# Reading a nanobody interface, substitution by substitution

The target is a DUF4251 domain-containing protein from Pedobacter.

Target sequence: MRNYALFCALALFLSCSLKSNEKAETQTYFSVSNYFKNEVARLSKNNPSIIKTVLVNGKAEEKKLQIKNWQQELSSFIEADINKASWKGSFQMIKSDTSEIYTSQSDKIPVKKLIIIKAGDSVKSVKIFLANENNLYTSNDSLVYNSDEFYEIKKTQKIKLMDSKRYVIHGKFH

Starting nanobody, numbered sequentially along the chain: DVQLVESGGGLVQPGGSLRLSCAASESLSSTDDLAWYRQGPGEQRELVAVIFSSGGTVYADSVKGRFTISRDNAKNMVYLLMSNLRPEDTAVYYCNRLDGDPWGQGTQVTVSS

Backbone model:
């Protein structure tokens, strides 16, 4: 008789745990940070030779090289993740079998658009558009990653009373 | 810089149809992804429809089955065919490239009796 009372108490604890876990799983946007952390791991292991082009205000340099630190190279993509608690519910999301498009519902959020193109379960392309504005400057950034084709980082910054600065990194895979 | 100019808005009764047009000032690249957005009174601008350079389309749930986006690169045009219009479709409609910066003036659509 005493053993049955103990079993009932344990069952109640398990029930509460399960409900809490189920609610936590229902409101997740695409994880940009997890995707790019996995790509960093893959690229660091494979250590590919790439053709990297850097443009600063229209002046270009191009080199064939191997990237020593992929986490640093792709850090702008990782940092553009939209799964921050303060941003929950702030994105319009439109999905199809082959695409996910997120657009910001808040002027205060720097990530304005996130576009993911898929083939089956594989991500083919991630495009991220960022904008920041304050009394001192505006910036507009474009981050594009096409899996096994290229990555591109465009940054345009205009400081008040100064000329715009434009910075482009384009890394081409083989 | 490409400028996009919206037209074709107007006053229409519920259940009616309109075709919005968007003219580009320069040739649209075959690689551009193009979109229609709308902004209702006191609301934030929302994405309505996208046409990718591949030809694929995607729509907001609120307009799916009623609106059709299309493009004509030879004429530098983007279109939004709106059918079975509802009062909640009342908004200023804008077209842009998905990576576009400045917004045009838009075109007003009003759905009312």
């Amino acid at each position: 008789m005493r053993n049955y009372a103990l079993f009932c108490a344990l069952a109640l604890f398990l029930s509460c745990s399960l409900k809490s876990n189920e609610k936590a799983e229902t409101q997740t946007y695409f994880s940009v940070s997890n995707y790019f952390k996995n790509e960093v791991a893959r690229l660091s292991k494979n250590n590919p030779s790439i053709i990297k082009t850097v443009l600063v205000n229209g002046k270009a340099e191009e080199k064939k090289l191997q990237i020593k630190n992929w986490q640093q190279e792709l850090s702008s993509f990782i940092e553009a993740d939209i799964n921050k608690a303060s941003w929950k519910g702030s994105f319009q999301m439109i999905k199809s079998d082959t695409s996910e498009i997120y657009t910001s519902q808040s002027d205060k959020i720097p990530v304005k658009k996130l576009i993911i193109i898929k083939a089956g379960d594989s991500v083919k392309s991630v495009k991220i558009f960022l904008a920041n504005e304050n009394n001192l400057y505006t910036s507009n950034d474009s981050l594009v990653y096409n899996s096994d084709e290229f990555y591109e980082i465009k940054k345009t910054q205009k400081i008040k009373l100064m000329d715009s600065k434009r910075y482009v990194i384009h890394g081409k895979f083989h | 810089d490409v400028q996009l100019v919206e037209s074709g808005g107007g006053l229409v009764q519920p259940g009616g149809s309109l075709r919005l047009s968007c003219a580009a000032s320069e040739s649209l690249s075959s690689t551009d992804d193009l979109a229609w957005y709308r902004q209702g009174p006191g609301e934030q601008r929302e994405l309505v429809a996208v046409i990718f350079s591949s030809g694929g389309t995607v729509y907001a749930d609120s307009v799916k089955g009623r609106f059709t986006i299309s493009r004509d690169n030879a004429k530098n045009m983007v279109y939004l065919l709106m059918s079975n219009l509802r009062p909640e479709d009342t908004a200023v409609y804008y077209c842009n490239r998905l990576d576009g910066d400045p917004w045009g003036q838009g075109t007003q659509v009003t759905v009312s009796s």

Nothing here has been tested experimentally: all structures and binding effects are a model's predictions.

## CDR1 and CDR2

Round 1. How should a nanobody with tryptophan in place of both Asp33 and Tyr59 rank against the starting design, our first template?

Result: Below it in predicted binding. Asp33, in CDR1, forms a salt bridge with the target's Lys127, while Tyr59, in CDR2, only grazes the target's Ile94. The variant has no reliable pose. Losing the charge pair is a plausible cause, but two things change at once.

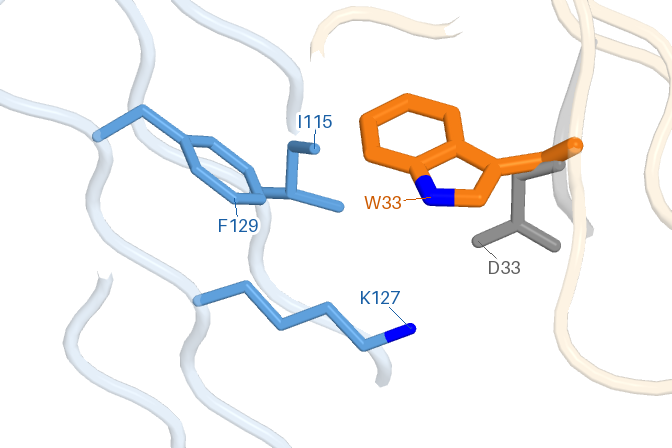
Tryptophan in place of Asp33, overlaid on the earlier pose near Ile115, Lys127 and Phe129, with the old side chain gray, the new one orange and target residues blue. These views use one predicted model apiece and draw its polar contacts as dashes; a bond that most other predictions lack is treated as absent in the text.

Round 2. Does tyrosine in place of Asp33 give the target a stronger partner than the template?

Result: No, a weaker one is predicted. The binding geometry is again uncertain, now from a single substitution. Tyrosine can hydrogen-bond, but it lacks the negative charge that complements the target's Lys127.

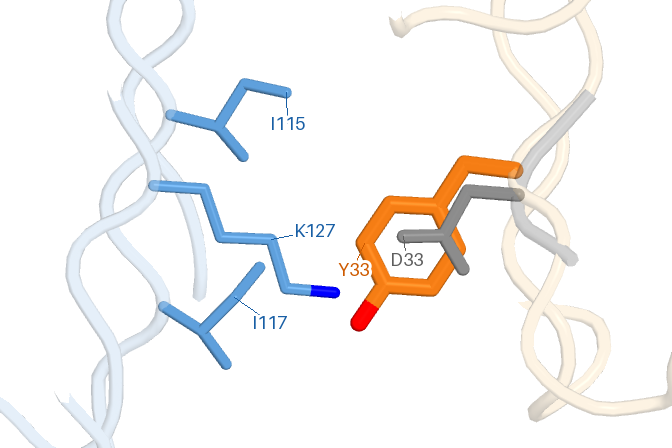
Tyrosine in place of Asp33, with the target's Ile115, Ile117 and Lys127.

Round 3. What is the consequence of phenylalanine in place of Val58?

Result: Reduced binding is predicted. Val58, in CDR2, rests against the target's Ile94. Phenylalanine is also hydrophobic, yet the model cannot place this variant with confidence, suggesting that the ring is too bulky here.

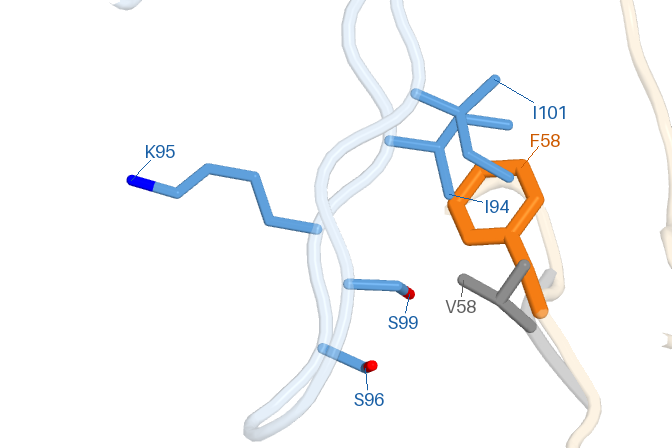
Phenylalanine in place of Val58, overlaid near the target's Ile94, Lys95 and Ile101.

## CDR3 and CDR2 against the target's strands

Round 4. How should proline in place of Arg97, with phenylalanine in place of Leu98, rank?

Result: About level in predicted binding, so the template stays. In CDR3, Arg97 only brushes the target's Lys113, while Leu98 hydrogen-bonds to that lysine through its backbone and leans on the target's Ile115. In the variant, Pro97 supplies the backbone bond, and Phe98 lies against the target's Ile101, Lys113 and Ile115. The contacts rearrange without evident gain.

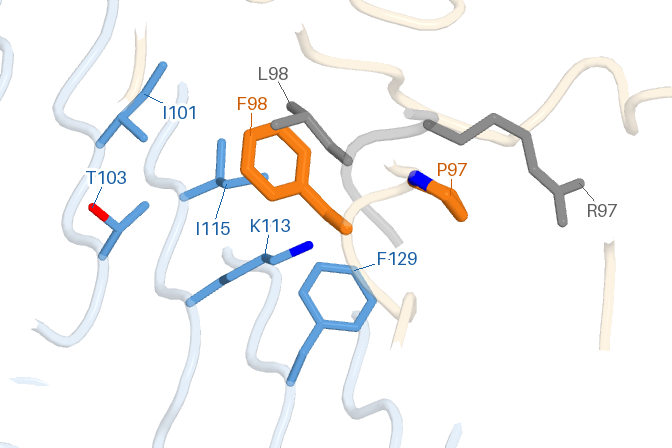
Proline in place of Arg97 and phenylalanine in place of Leu98, with the target's Ile101, Lys113 and Ile115.

Round 5. Does methionine in place of Phe52, with leucine in place of Asp99, give the target a stronger partner?

Result: Yes, a stronger one is predicted, and it becomes the template. In CDR2, Phe52 covers the target's Ser99, Ile101 and Ile117; methionine keeps only Ile117. In CDR3, Asp99 lies against the target's Phe129, whereas leucine meets its Ile115 and Lys127. The binder's Val58 also gains the target's Lys95, and its Leu47 loses Ile101. Leucine may suit this largely hydrophobic surface better than aspartate, but neither substitution can take the credit alone.

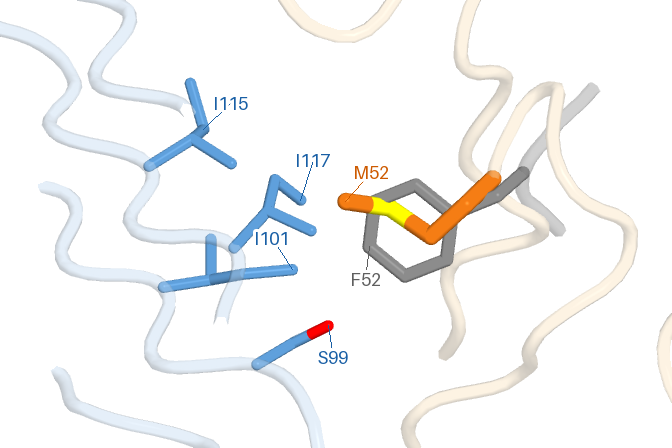
Methionine in place of Phe52, with the target's Ser99, Ile101 and Ile117.

Round 6. What follows from leucine in place of Tyr59, with tryptophan in place of Leu98?

Result: Greatly reduced binding is predicted. In the template, Tyr59 skims the target's Ile94, and Leu98 sits on its Ile101 and Ile115 while keeping the backbone bond to Lys113. No dependable pose emerges for the variant. Tryptophan may crowd the site, although position 59 could also contribute.

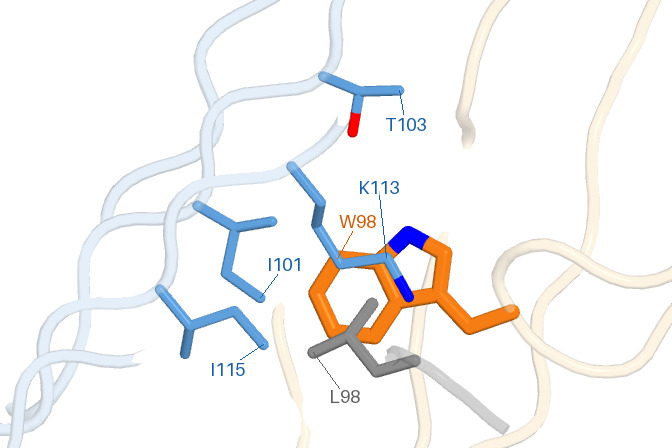
Tryptophan in place of Leu98, with the target's Ile101, Lys113 and Ile115.

Round 7. Where should aspartate in place of Val58 rank?

Result: Below the template in predicted binding. Valine now nestles against the target's Ile94, Lys95, Ser96 and Ile101. Aspartate retains the packing on Ile94 and hydrogen-bonds to the target's Ser96 and Ser99. The binder's Arg97 and Leu99 also gain contacts, with the target's Lys113 and Ile128 respectively. These additions probably fail to repay the lost packing and the cost of stripping water from a charge.

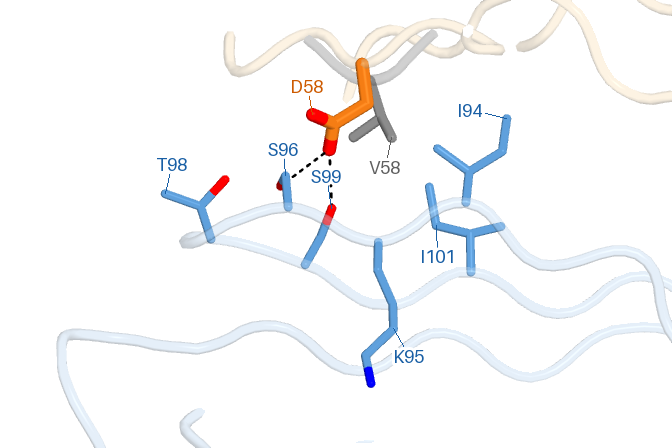
Aspartate in place of Val58, with the target's Ile94, Ser96 and Ser99.

Round 8. Does asparagine in place of Tyr59 make a stronger partner?

Result: No, a weaker one is predicted. Both residues make only glancing contact with the target's Ile94, and the binder's Leu99 even gains a contact with the target's Lys113. The contacts do not explain this loss.

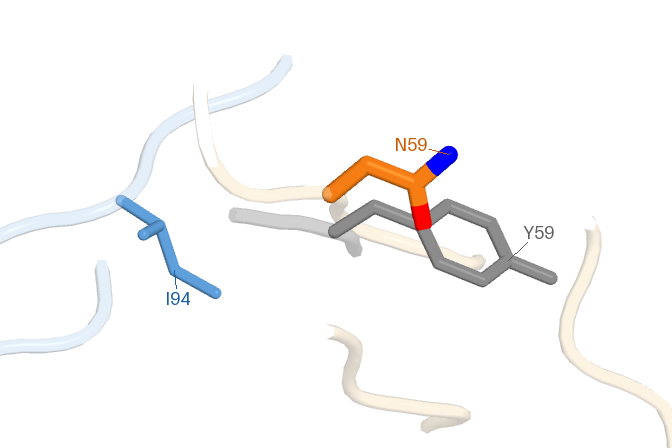
Asparagine in place of Tyr59, with the target's Ile94.

## Across the three loops

Round 9. What is the consequence of phenylalanine in place of Asp33?

Result: Sharply reduced binding is predicted. A nonpolar ring cannot form the salt bridge to the target's Lys127, and the pose becomes uncertain. As with tyrosine, lost charge and added bulk could both matter.

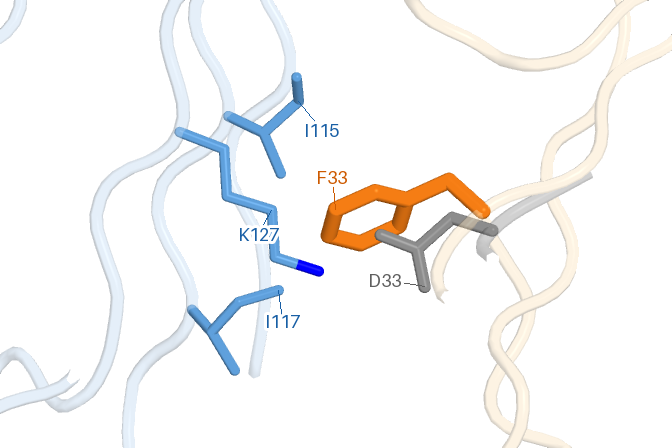
Phenylalanine in place of Asp33, overlaid near the target's Ile115, Ile117 and Lys127.

Round 10. How should leucine in place of Met52 rank?

Result: Above the template in predicted binding, so leucine is carried forward. Methionine rests on the target's Ile117, while leucine only lightly touches its Ser99, Ile101 and Ile115. The binder's framework residue Leu47 regains the target's Ile101. A shorter, less flexible side chain may let neighbors settle better, though its own contacts hardly explain the gain.

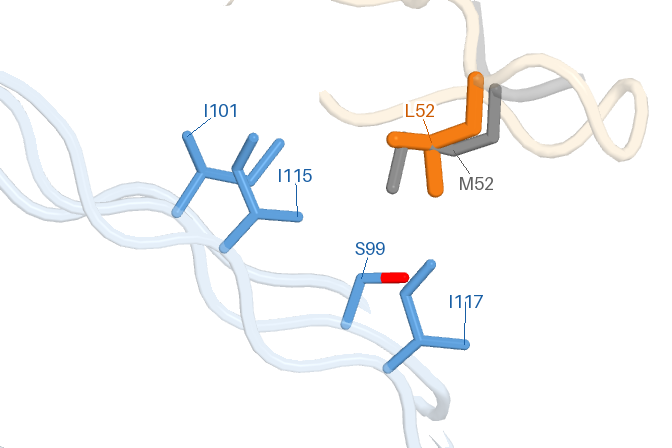
Leucine in place of Met52, with the target's Ser99, Ile101, Ile115 and Ile117.

Round 11. Does glutamine in place of Gly100 make a stronger partner?

Result: No, a roughly equivalent one is predicted, and glycine stays. Either residue at this CDR3 position just brushes the target's Lys113. Other contacts shuffle: the binder's Leu52 gains the target's Ile101, for example, as its Leu47 and Leu98 lose it. Position 100 seems peripheral.

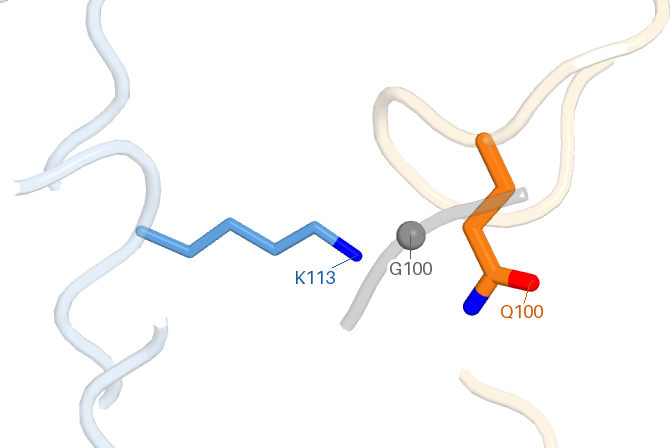
Glutamine in place of Gly100, with the target's Lys113.

Round 12. What follows from aspartate in place of Thr31, with leucine in place of Val58?

Result: Reduced binding is predicted. Thr31, in CDR1, has no lasting contact, and aspartate only grazes the target's Lys127. Leu58 keeps valine's partners and adds the target's Ser99, but the binder's Leu47 and Leu98 lose packing on the target's Ile101 and Lys113 respectively. A longer side chain at 58 may shift the nanobody, though Asp31 cannot be excluded.

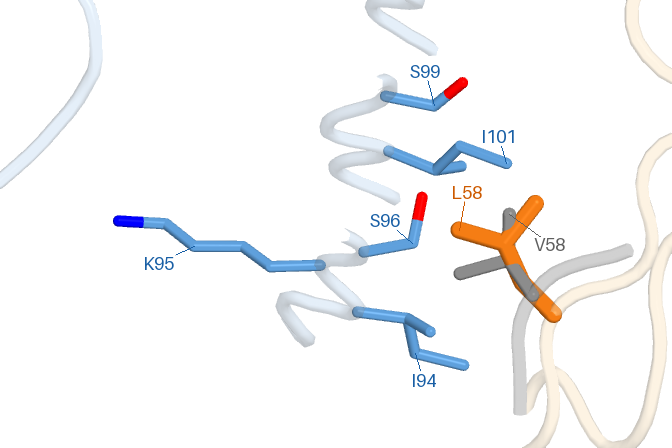
Leucine in place of Val58, with the target's Ile94, Ser99 and Ile101.

Round 13. Where should phenylalanine in place of Leu52, with proline in place of Leu98, rank?

Result: Far below the template in predicted binding. Leu52 has light contacts, while Leu98 presses on the target's Ile101, Lys113 and Ile115, with a backbone bond to Lys113. The variant cannot be placed reliably. Since the starting design accommodates Phe52, suspicion falls on proline, which restricts the backbone, but it is not tested alone.

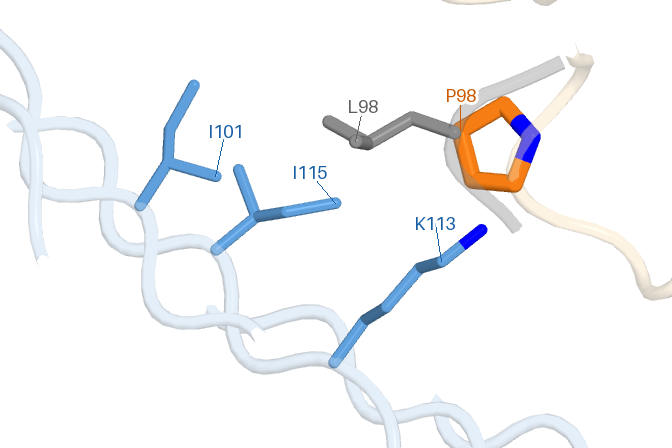
Proline in place of Leu98, overlaid near the target's Ile101, Lys113 and Ile115.

## The target's lysines and isoleucines

Round 14. Does tryptophan in place of Asp33, on its own, make a stronger partner?

Result: No, a much weaker one is predicted. The group that pairs with the target's Lys127 is gone, and no convincing pose remains. All three aromatic residues now point to the value of a small acid here.

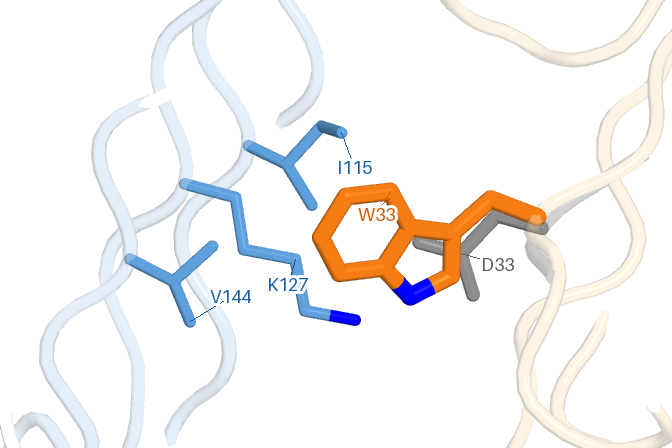
Tryptophan in place of Asp33, overlaid near the target's Ile115, Lys127 and Val144.

Round 15. What is the consequence of lysine in place of Leu52, with isoleucine in place of Ser53?

Result: Greatly reduced binding is predicted. Leu52 borders the target's Ser99, Ile101 and Ile115, and Ser53 skims its Lys127. The variant's position is unresolved. A positive charge among isoleucines and near a lysine is probably costly, but the bulkier Ile53 may also interfere.

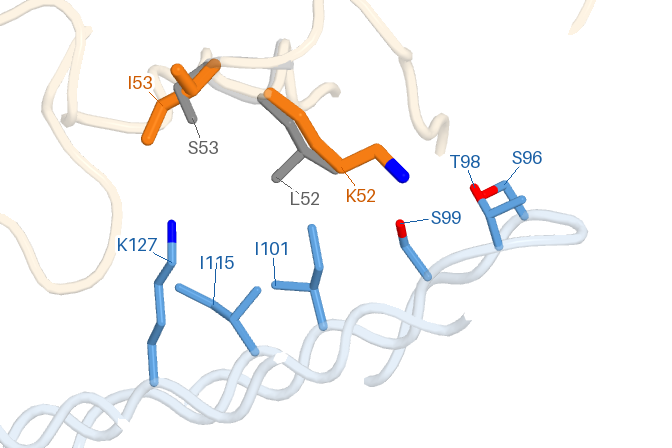
Lysine in place of Leu52 and isoleucine in place of Ser53, overlaid near the target's Ile101, Ile115 and Lys127.

Round 16. How should phenylalanine in place of Val58 rank against the present template?

Result: Far below it in predicted binding. Valine fits against the target's Ile94, Lys95, Ser96 and Ile101, whereas the ring again leaves the pose in doubt. A second background thus suggests limited room.

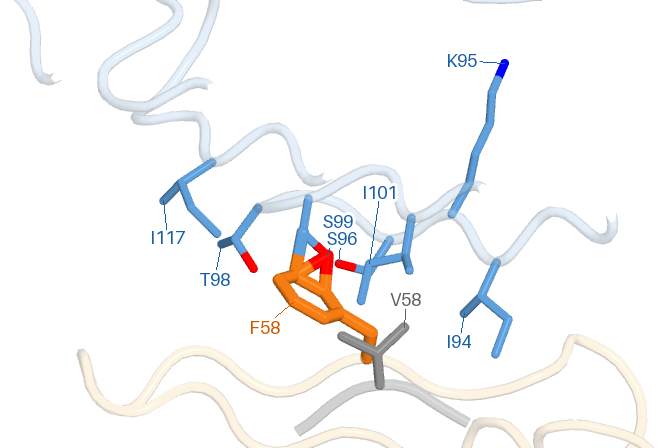
Phenylalanine in place of Val58, with the target's Ile94, Lys95, Ser96 and Ile101.

Round 17. Does glycine in place of Leu52, with tyrosine in place of Leu98, make a stronger partner?

Result: No, a far weaker one is predicted. Both leucines face the target's Ile101 and Ile115, and without them no trustworthy pose appears. Glycine may leave a gap and loosen CDR2. Tyrosine may fit poorly, but the tolerated Phe98 of round 4 warns against blaming ring size alone.

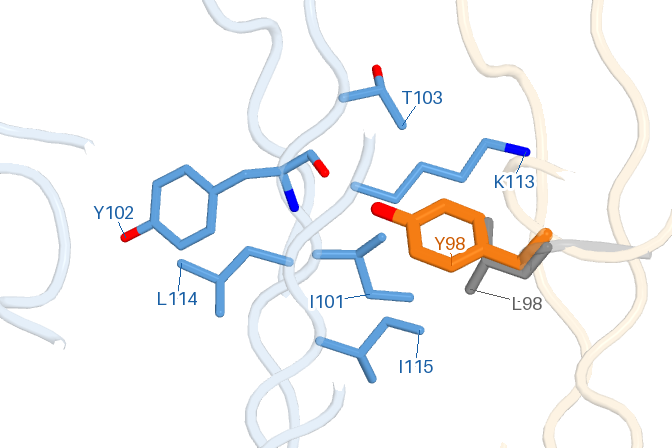
Tyrosine in place of Leu98, overlaid near the target's Ile101, Lys113 and Ile115.

Round 18. What follows from aspartate in place of Leu98?

Result: Enhanced binding is predicted, and this becomes the template. Aspartate gives up leucine's backbone bond and its packing on the target's Ile101 and Ile115, but stays against Lys113 and forms a salt bridge with it. The binder's Asp33 and Leu52 now pack against the target's Ile115, and its Arg45 reaches Gln105, while its Leu47 loses Ile101. The charge pair probably pays because other residues take over some of the packing.

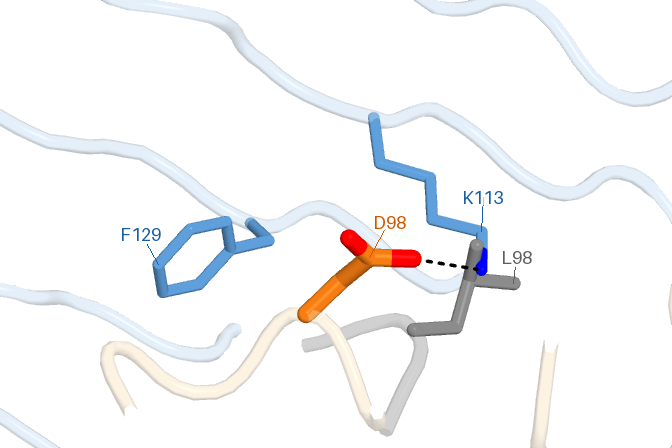
Aspartate in place of Leu98, with the old binder overlaid on the new pose near the target's Lys113 and Phe129.

## What the target wants

The best design carries Leu52, Asp98 and Leu99. It ranks far above the start in predicted binding, with a confidently modelled interface.

Final sequence: DVQLVESGGGLVQPGGSLRLSCAASESLSSTDDLAWYRQGPGEQRELVAVILSSGGTVYADSVKGRFTISRDNAKNMVYLLMSNLRPEDTAVYYCNRDLGDPWGQGTQVTVSS

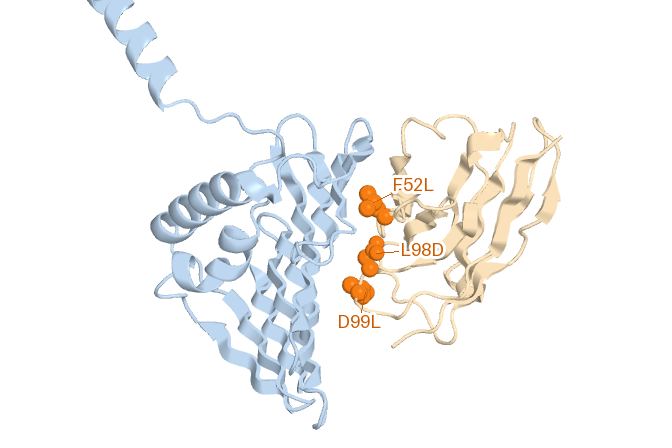
The final complex, with the target pale blue, the binder pale orange and side chains that differ from the start as orange spheres.

The predictions favor two binder aspartates paired with target lysines: Asp33 with Lys127, and Asp98 with Lys113. They also favor modest aliphatic side chains on the target's isoleucines: Leu52 on Ile115 and Ile117, Val58 on Ile94 and Ile101, Val50 on Ile101, and Leu47 on Ile94. The framework adds hydrogen bonds, from the binder's Leu47 backbone to the target's Gln92 and from its Lys64 to the backbone of the target's Lys95, although these positions are never varied.

Tyr59 appears worth keeping despite its slight contact. Leu99 is less certain, since it arrives in a pair and has no steady contact in the final model.

The predictions disfavor aromatic residues at binder position 33, and phenylalanine or aspartate at 58. Lysine or glycine at 52, leucine at 58, and tryptophan, tyrosine or proline at 98 also warrant caution, though each is seen only alongside another substitution.